User: Which surface does the binder cover? The target is an OLD protein-like TOPRIM domain-containing protein from Actinomycetes, and the binder is an 81-residue minibinder.

Target: MGASSRARTVVLVEGESDRLALAAAARRLGVDLGASSVEVLSMRGITNLRAHLLAHAAGPDRTRILGLYDTNEVGQVVRALAAVGMLRTVPVDPAALESLGFYGCVGDLEDEVIRAAGSAEVERSLAASGDLAKFRTFQSQPAQRERTIEAQLHRFAGTASGRKAGFAVDIILRIPAERMPGPLVRLIADAVGEPS

Starting binder: MSKEEKVKKAKELVERIAKRDGGEDDMLVPILLDHLDDLIENGVEDVQLELLGEVILAVFRKDPIFKLTKEDVEELYSIVS

In silico complex, binder last:
Amino acid sequence: MGASSRARTVVLVEGESDRLALAAAARRLGVDLGASSVEVLSMRGITNLRAHLLAHAAGPDRTRILGLYDTNEVGQVVRALAAVGMLRTVPVDPAALESLGFYGCVGDLEDEVIRAAGSAEVERSLAASGDLAKFRTFQSQPAQRERTIEAQLHRFAGTASGRKAGFAVDIILRIPAERMPGPLVRLIADAVGEPS
Amino acid sequence: MSKEEKVKKAKELVERIAKRDGGEDDMLVPILLDHLDDLIENGVEDVQLELLGEVILAVFRKDPIFKLTKEDVEELYSIVS
Repeated sequence: MGASSRARTVVLVEGESDRLALAAAARRLGVDLGASSVEVLSMRGITNLRAHLLAHAAGPDRTRILGLYDTNEVGQVVRALAAVGMLRTVPVDPAALESLGFYGCVGDLEDEVIRAAGSAEVERSLAASGDLAKFRTFQSQPAQRERTIEAQLHRFAGTASGRKAGFAVDIILRIPAERMPGPLVRLIADAVGEPS
Repeated sequence: MSKEEKVKKAKELVERIAKRDGGEDDMLVPILLDHLDDLIENGVEDVQLELLGEVILAVFRKDPIFKLTKEDVEELYSIVS
């Protein structure tokens, strides 16, 4: 292939829903990840980060490693990077992790897309998927009535596995490209851009 | 053999190859051994065992000091499969 002399890029994400969301965001931004030799790989859990770092950092190929993480799990990211020698100093702030190629969703991915879209647009996404009536019933429950709309949406997304898997993707495919969550935009730009 | 026992046997193989080839102090071997110890201490999941062969081979293939044989690779796969 004409790209055999160029660095391969692997973007590590925690799970399949993250992989699908990142792919959807790349599509919305007009970015062809494959054309840039970028592979998005689900680790199937943040606890597997060190193993993936070892496999890719030890490989004979020039592989660039980037990642998406939930800031709730930043301690695991820092420990894995330190263990493989990619991080020498602590404490580390989010900008330092981004300079190492690791981009954080504040809270988690669902929080990021709810924040990016706003509650009205998320409700429109639920309506389009046929879930809005179910969401209204969920909102009326005593445990939910005192929560903010954002918290209700976040919790509702987690009440069924099929819904959680598609929640972020559905929102990403509906919102304007200029509203894409910042961590995803920066990660995608880094992945397809020239390594700095 | 349990997943934990498989990791313990893989650790023994890693130690044997590293000592045989004079690479015990290679940068990645101590990190790999710590990783295996963590798996043993915290419980081994299926996905971690699936990755184990690839991880071990990647470490040993990184530095030419290691002279992996066909027999070494076959032993590794017999352990982790």

Reply: Binder helices 2 and 3 cover a largely nonpolar helical patch formed by target A51, L54, A55, A58 and V84, with target R44, N48, R50 and H52 along its polar side. All structures and effects described here are computed, and none has been checked by experiment. Each variant is built on and compared with the incumbent, the best design so far.

User: Binder E50 forms a salt bridge with target R44, A58 touches target A55, and K62 rests on target A58. What does E50Q+A58I+K62Q do?

Reply: Predicted affinity decreases sharply, and the variant has no reliable pose. Glutamine cannot keep the salt bridge and isoleucine adds bulk, but either explanation is an inference.

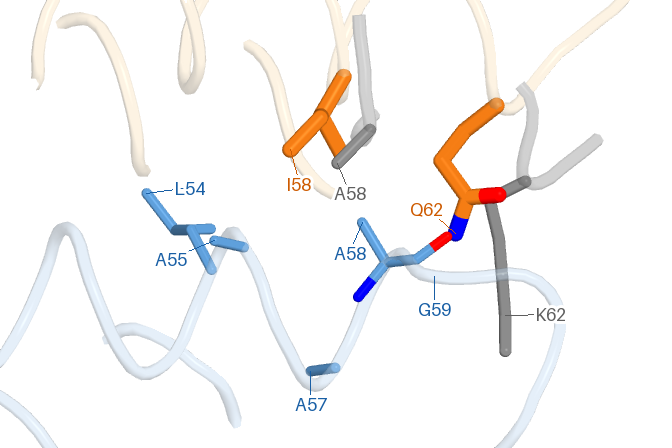
Binder K62Q and A58I near target A55 and A58, with old side chains gray, new ones orange and target residues blue. In every panel, a dashed line is a polar contact in that particular model; a bond that most other predictions lack is treated as absent in the text.

User: What about V47E+E54Q+V55T? Binder V47 contacts target R44, E54 contacts target A55, and V55 contacts target A51 and L54.

Reply: This is expected to reduce affinity. With no dependable placement, the loss cannot be traced to a particular substitution.

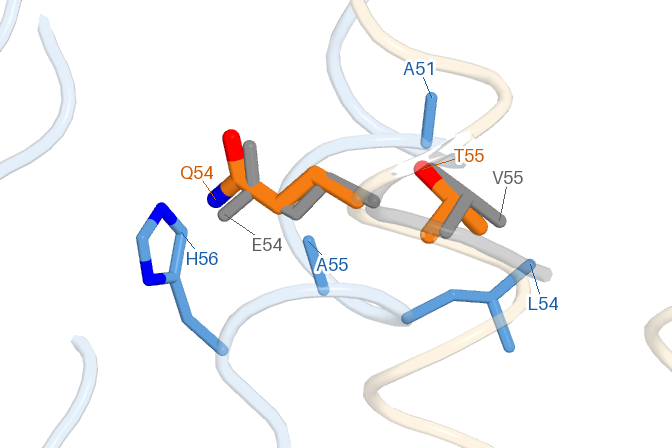
Binder V55T and E54Q beside target A51, L54 and A55.

User: Binder I31 sits on target L54 and V84, D38 pairs with target R50, and E54 touches target A55. How does I31W+D38L+E54M fare?

Reply: Predicted affinity decreases greatly, with no clear binding mode. Leucine gives up the charge that complements the arginine, and tryptophan may be too large for its site.

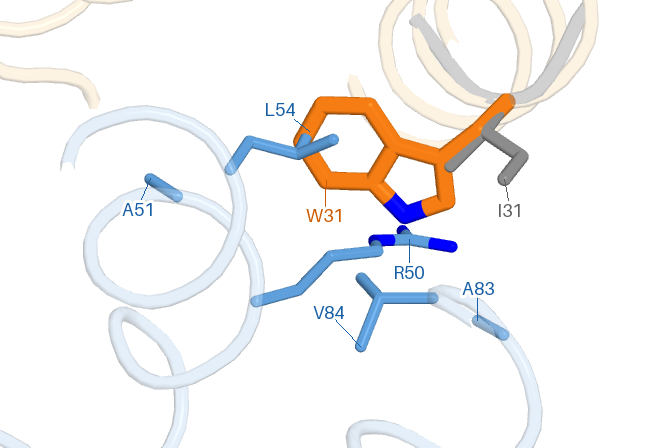
Binder I31W, overlaid on the incumbent's pose, near target L54, A83 and V84.

User: In Q48D+K62A, the old glutamine grazes target T47 and N48, and the lysine lies against target A58. What happens?

Reply: Predicted affinity increases substantially, making this the incumbent. Binder D48 and D46 gain backbone hydrogen bonds with target N48, while A62 keeps the contact with target A58. Binder D34 gains a salt bridge to target R50, and L28 reaches target A57. Binder V47 and E50 let go of target R44, and H35 leaves target A51. The shorter side chains may let the binder settle differently, though neither substitution can be credited alone.

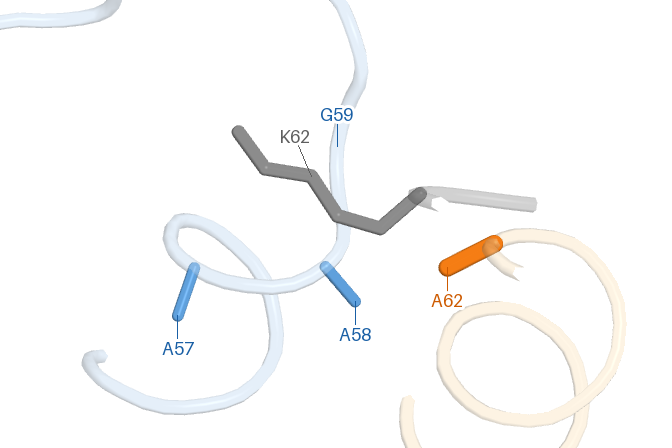
Binder K62A beside target A57, A58 and G59.

User: Binder L51 contacts target A51 and H52, and A62 meets target A58. What comes of L51K+A62L?

Reply: A large decrease in affinity is predicted, and the pose becomes uncertain. Lysine may bury a charge in a nonpolar contact, while leucine could crowd position 62.

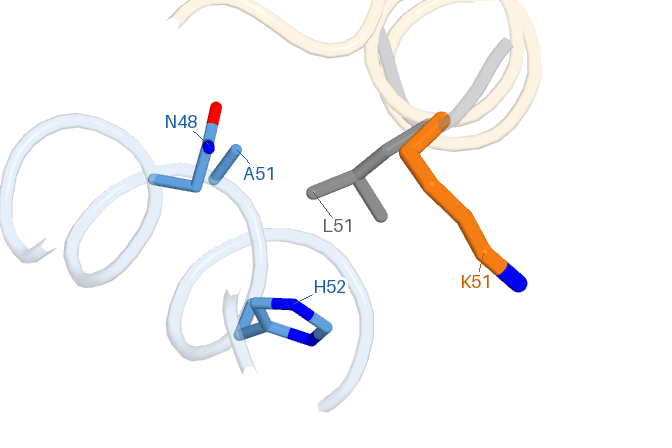
Binder L51K, overlaid on the incumbent's pose, near target N48, A51 and H52.

User: And N42D+L51F? Binder N42 has no consistent target contact, and L51 lies on target A51 and H52.

Reply: The pair is expected to reduce affinity markedly. No trustworthy pose emerges to show whether the ring, the charge or their combination is responsible.

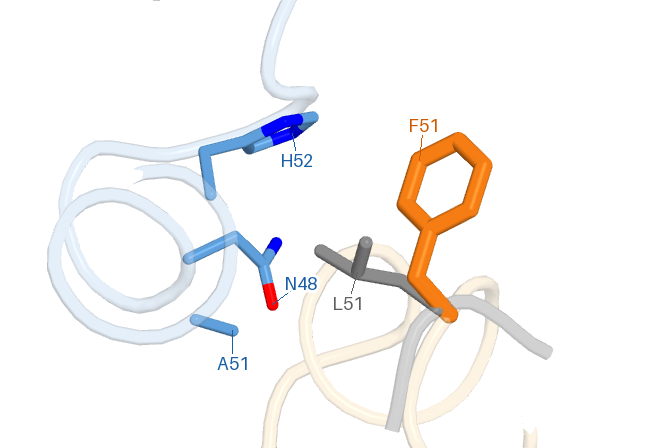
Binder L51F, overlaid on the incumbent's pose, near target N48, A51 and H52.

User: Binder V55 covers target A51, L54 and A55, while V59 brushes target A58. What is the effect of V55T+V59I?

Reply: Predicted affinity decreases steeply, leaving the binder's position unresolved. Both changes are modest in shape, and the earlier contacts do not explain so large a loss.

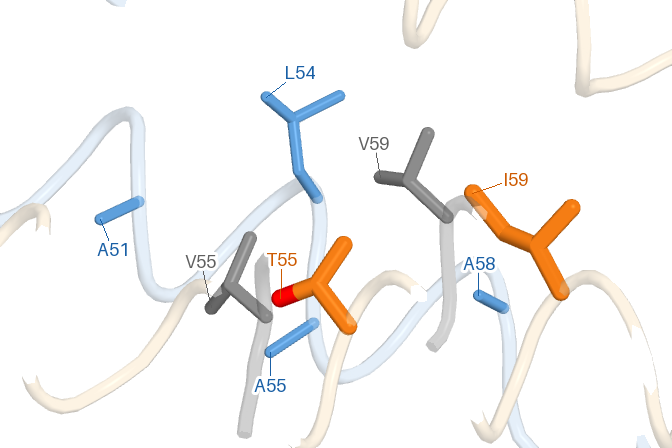
Binder V55T and V59I near target A51, L54, A55 and A58.

User: What does L39V+A58H do? Binder L39 only skims target T47, and binder A58 only skims target A58.

Reply: It is expected to reduce affinity greatly, and no convincing complex forms in the prediction. Valine favors helices less than leucine, and histidine's rigid ring may fit poorly at this edge.

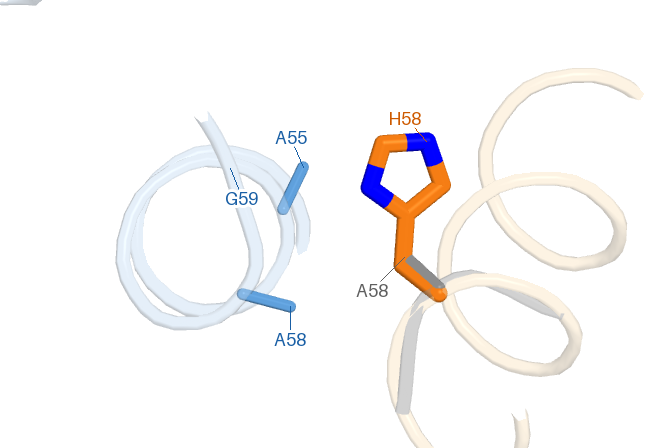
Binder A58H beside target A55, A58 and G59.

User: Binder I31 contacts target L54 and V84, and V55 contacts target A51, L54 and A55. How about I31M+V55T?

Reply: Again, predicted affinity decreases sharply, without a reliable pose. Both positions meet target L54, so changing them together might disturb the packing in this particular background.

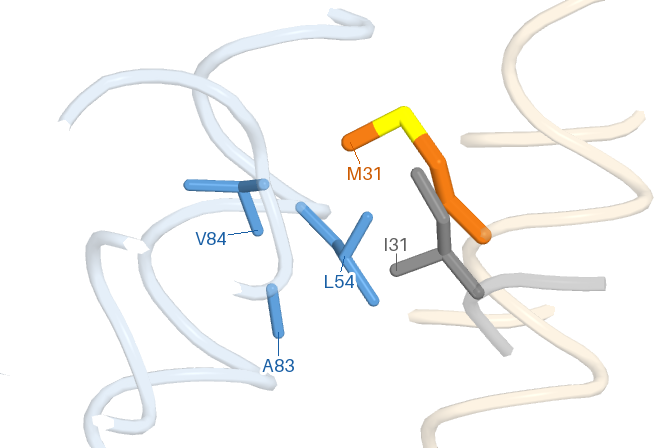
Binder I31M near target L54, A83 and V84.

User: Binder D48 has a backbone hydrogen bond with target N48, and binder A58 lightly touches target A58. What follows from D48E+A58L?

Reply: The variant is expected to reduce affinity considerably, and its placement is uncertain. Glutamate keeps the charge, but its extra length may upset the loop's geometry. The leucine could also contribute.

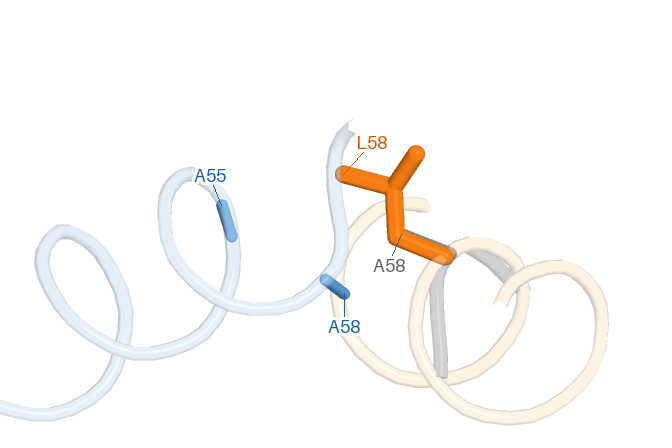
Binder A58L, overlaid on the incumbent's pose, near target A55 and A58.

User: Consider L28Y+V55M. Binder L28 rests on target A57 and A58, and V55 on target A51, L54 and A55.

Reply: Predicted affinity decreases by a wide margin, with no settled pose. An alanine-rich surface offers little depth, so larger side chains here may hold the helices apart.

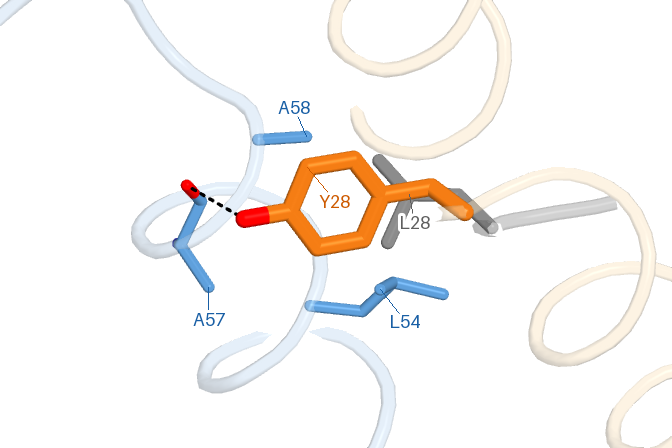
Binder L28Y beside target L54, A57 and A58.

User: Binder L32 grazes target L54, while D38 forms salt bridges with target R50 and R79. What does L32I+D38I give?

Reply: It gives a large predicted decrease in affinity and no dependable binding mode. Isoleucine cannot pair with the arginines, a plausible cost that echoes the variant containing D38L.

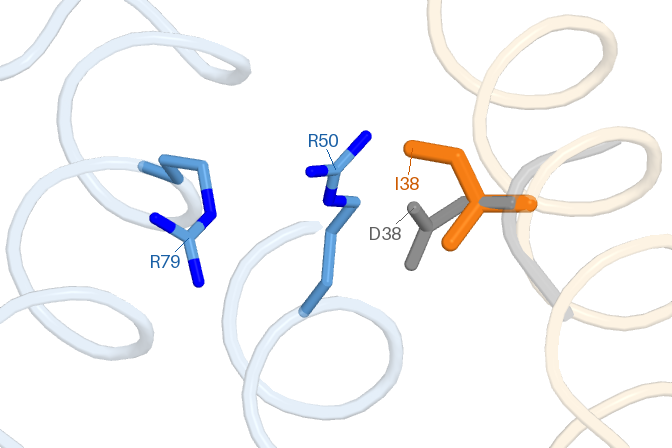
Binder D38I near target R50 and R79.

User: What about I31M+L51F+A58K? Binder I31 contacts target L54 and V84, L51 contacts target A51 and H52, and A58 just reaches target A58.

Reply: Predicted affinity increases, and this becomes the incumbent. Binder M31 and F51 keep their predecessors' partners, K58 lies across target A55 and A58, and D38 adds packing against target R50. Phenylalanine offers a broad face to a shallow surface, while lysine's flexible stem can cover alanines with its charge exposed. I31M and L51F each appeared in a losing variant, so their value probably depends on the accompanying substitutions.

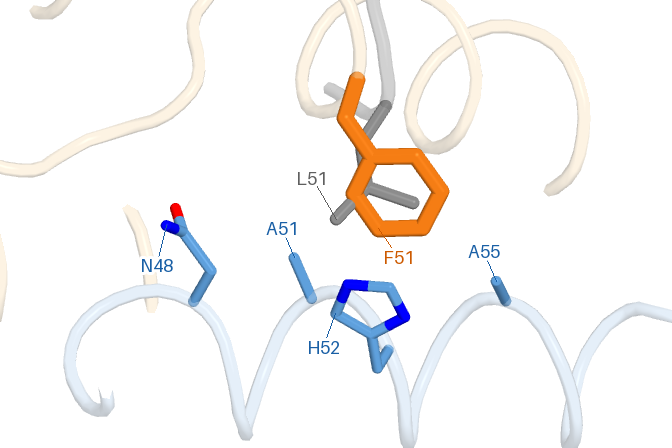
Binder L51F beside target N48, A51, H52 and A55.

User: Binder M31 now touches target L54 and V84, H35 touches target R50 and A51, and F51 touches target A51 and H52. How does M31Y+H35E+F51V compare?

Reply: It is expected to reduce affinity heavily, and the pose is no longer clear. Valine covers less surface than phenylalanine, and tyrosine may be too bulky at 31. Any attraction between glutamate and target R50 apparently fails to compensate.

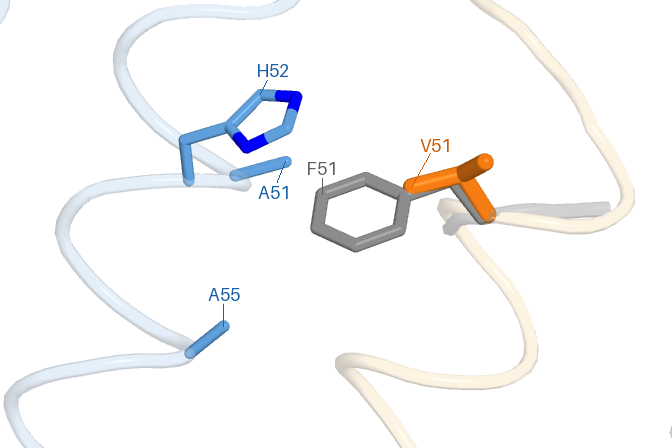
Binder F51V, overlaid on the incumbent's pose, near target A51, H52 and A55.

User: Binder A10, in helix 1, has no regular target contact, and V55 now rests on target A51. What does A10L+V55T do?

Reply: This pair is expected to enhance affinity and becomes the incumbent. Binder T55 hydrogen bonds to the backbone of target A51 and packs against target A51, L54 and A55. Threonine is shaped much like valine but adds a hydroxyl. Since V55T also appeared in losing variants, that bond may need the surrounding substitutions. L10 stays off the interface and could act through the binder's fold, so the credit cannot be divided.

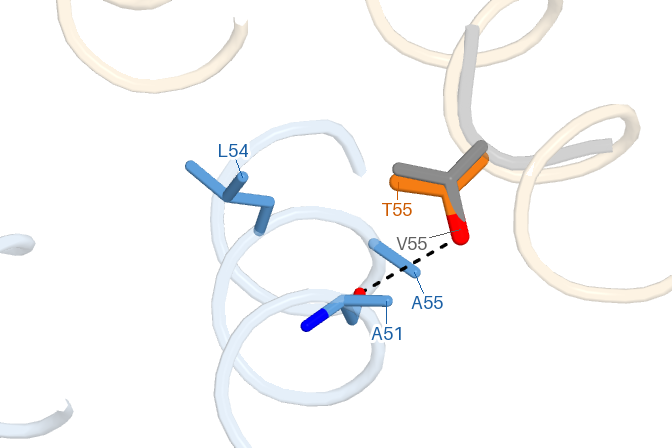
Binder V55T against target A51, L54 and A55.

User: Binder L32 brushes target L54, and D48 now has a salt bridge to target R44 besides its backbone bond with target N48. What about L32E+D48E?

Reply: Predicted affinity decreases strongly, with no credible pose. Position 32 puts a charge near a nonpolar residue. Both variants containing D48E lose, suggesting that length matters there, although neither isolates it.

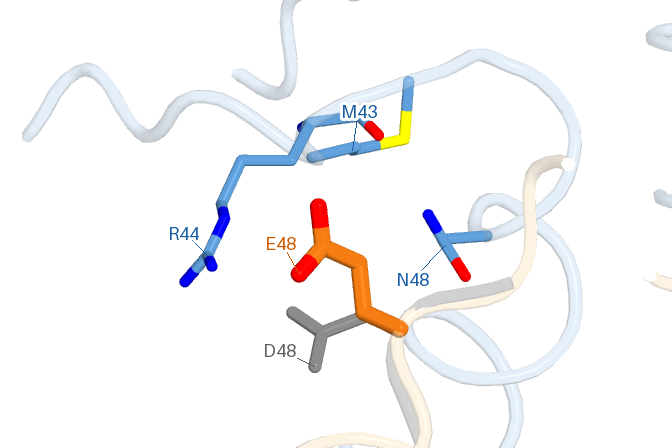
Binder D48E, overlaid on the incumbent's pose, near target M43, R44 and N48.

User: Neither binder K8 nor N42 holds a steady contact with the target. What is the result of K8E+N42D?

Reply: Predicted affinity is essentially unchanged, so the incumbent stays. Both new residues remain off the interface. Binder D34 loses its salt bridge to target R50 and D38 loses its packing there, without evident cost.

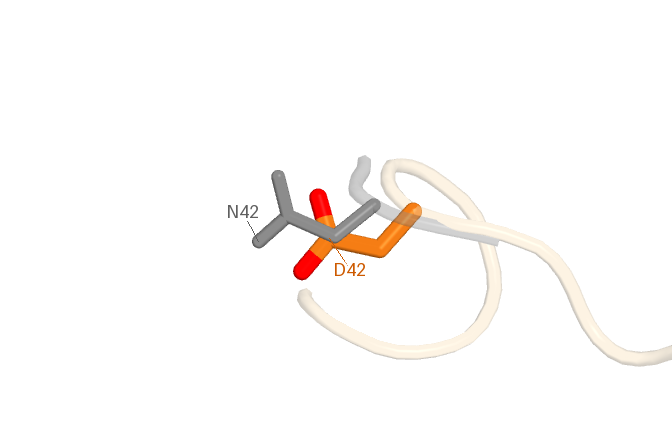
Binder N42D, with no target residue close enough to be drawn.

User: Which design comes out best overall?

Reply: The incumbent carrying A10L+I31M+Q48D+L51F+V55T+A58K+K62A does. Its predicted affinity is far above that of the start, and its interface is modelled with confidence.

Final binder: MSKEEKVKKLKELVERIAKRDGGEDDMLVPMLLDHLDDLIENGVEDVDLEFLGETILKVFRADPIFKLTKEDVEELYSIVS

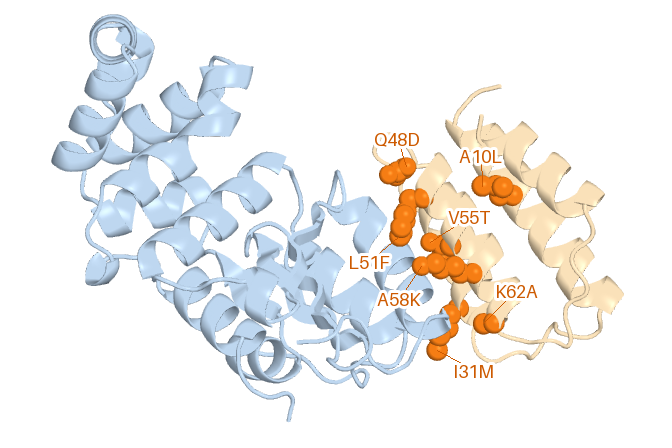
The whole final complex, with the target pale blue, the binder pale orange and side chains that differ from the start as orange spheres.

User: What does this target want from a binder?

Reply: The predictions favor close, mostly nonpolar coverage of its shallow helical patch. Binder L28 covers target A57 and A58, flexible M31 meets target L54 and V84, and aromatic F51 spans target A51, H52 and A55. Compact T55 packs centrally and bonds to the backbone of target A51. At the edge, the long stem of binder K58 lies on target A55, and small A62 meets target A58.

On the polar side, they favor short acidic residues. Binder D34 and D38 pair with target R50, which H35 also packs against. In the binder loop, D46 and D48 make backbone hydrogen bonds with target N48, and D48 pairs with target R44.

The changes to avoid, judging by the predictions, are large aromatics at binder 28 or 31, nonpolar replacements for D38, glutamate at 32 or 48, lysine or valine at 51, and isoleucine, leucine or histidine at 58. All of these occur only in combinations, so each warning is tentative. I31M, L51F and V55T appear in both losing and winning variants, so the predictions favor them as part of a set of side chains that fit together.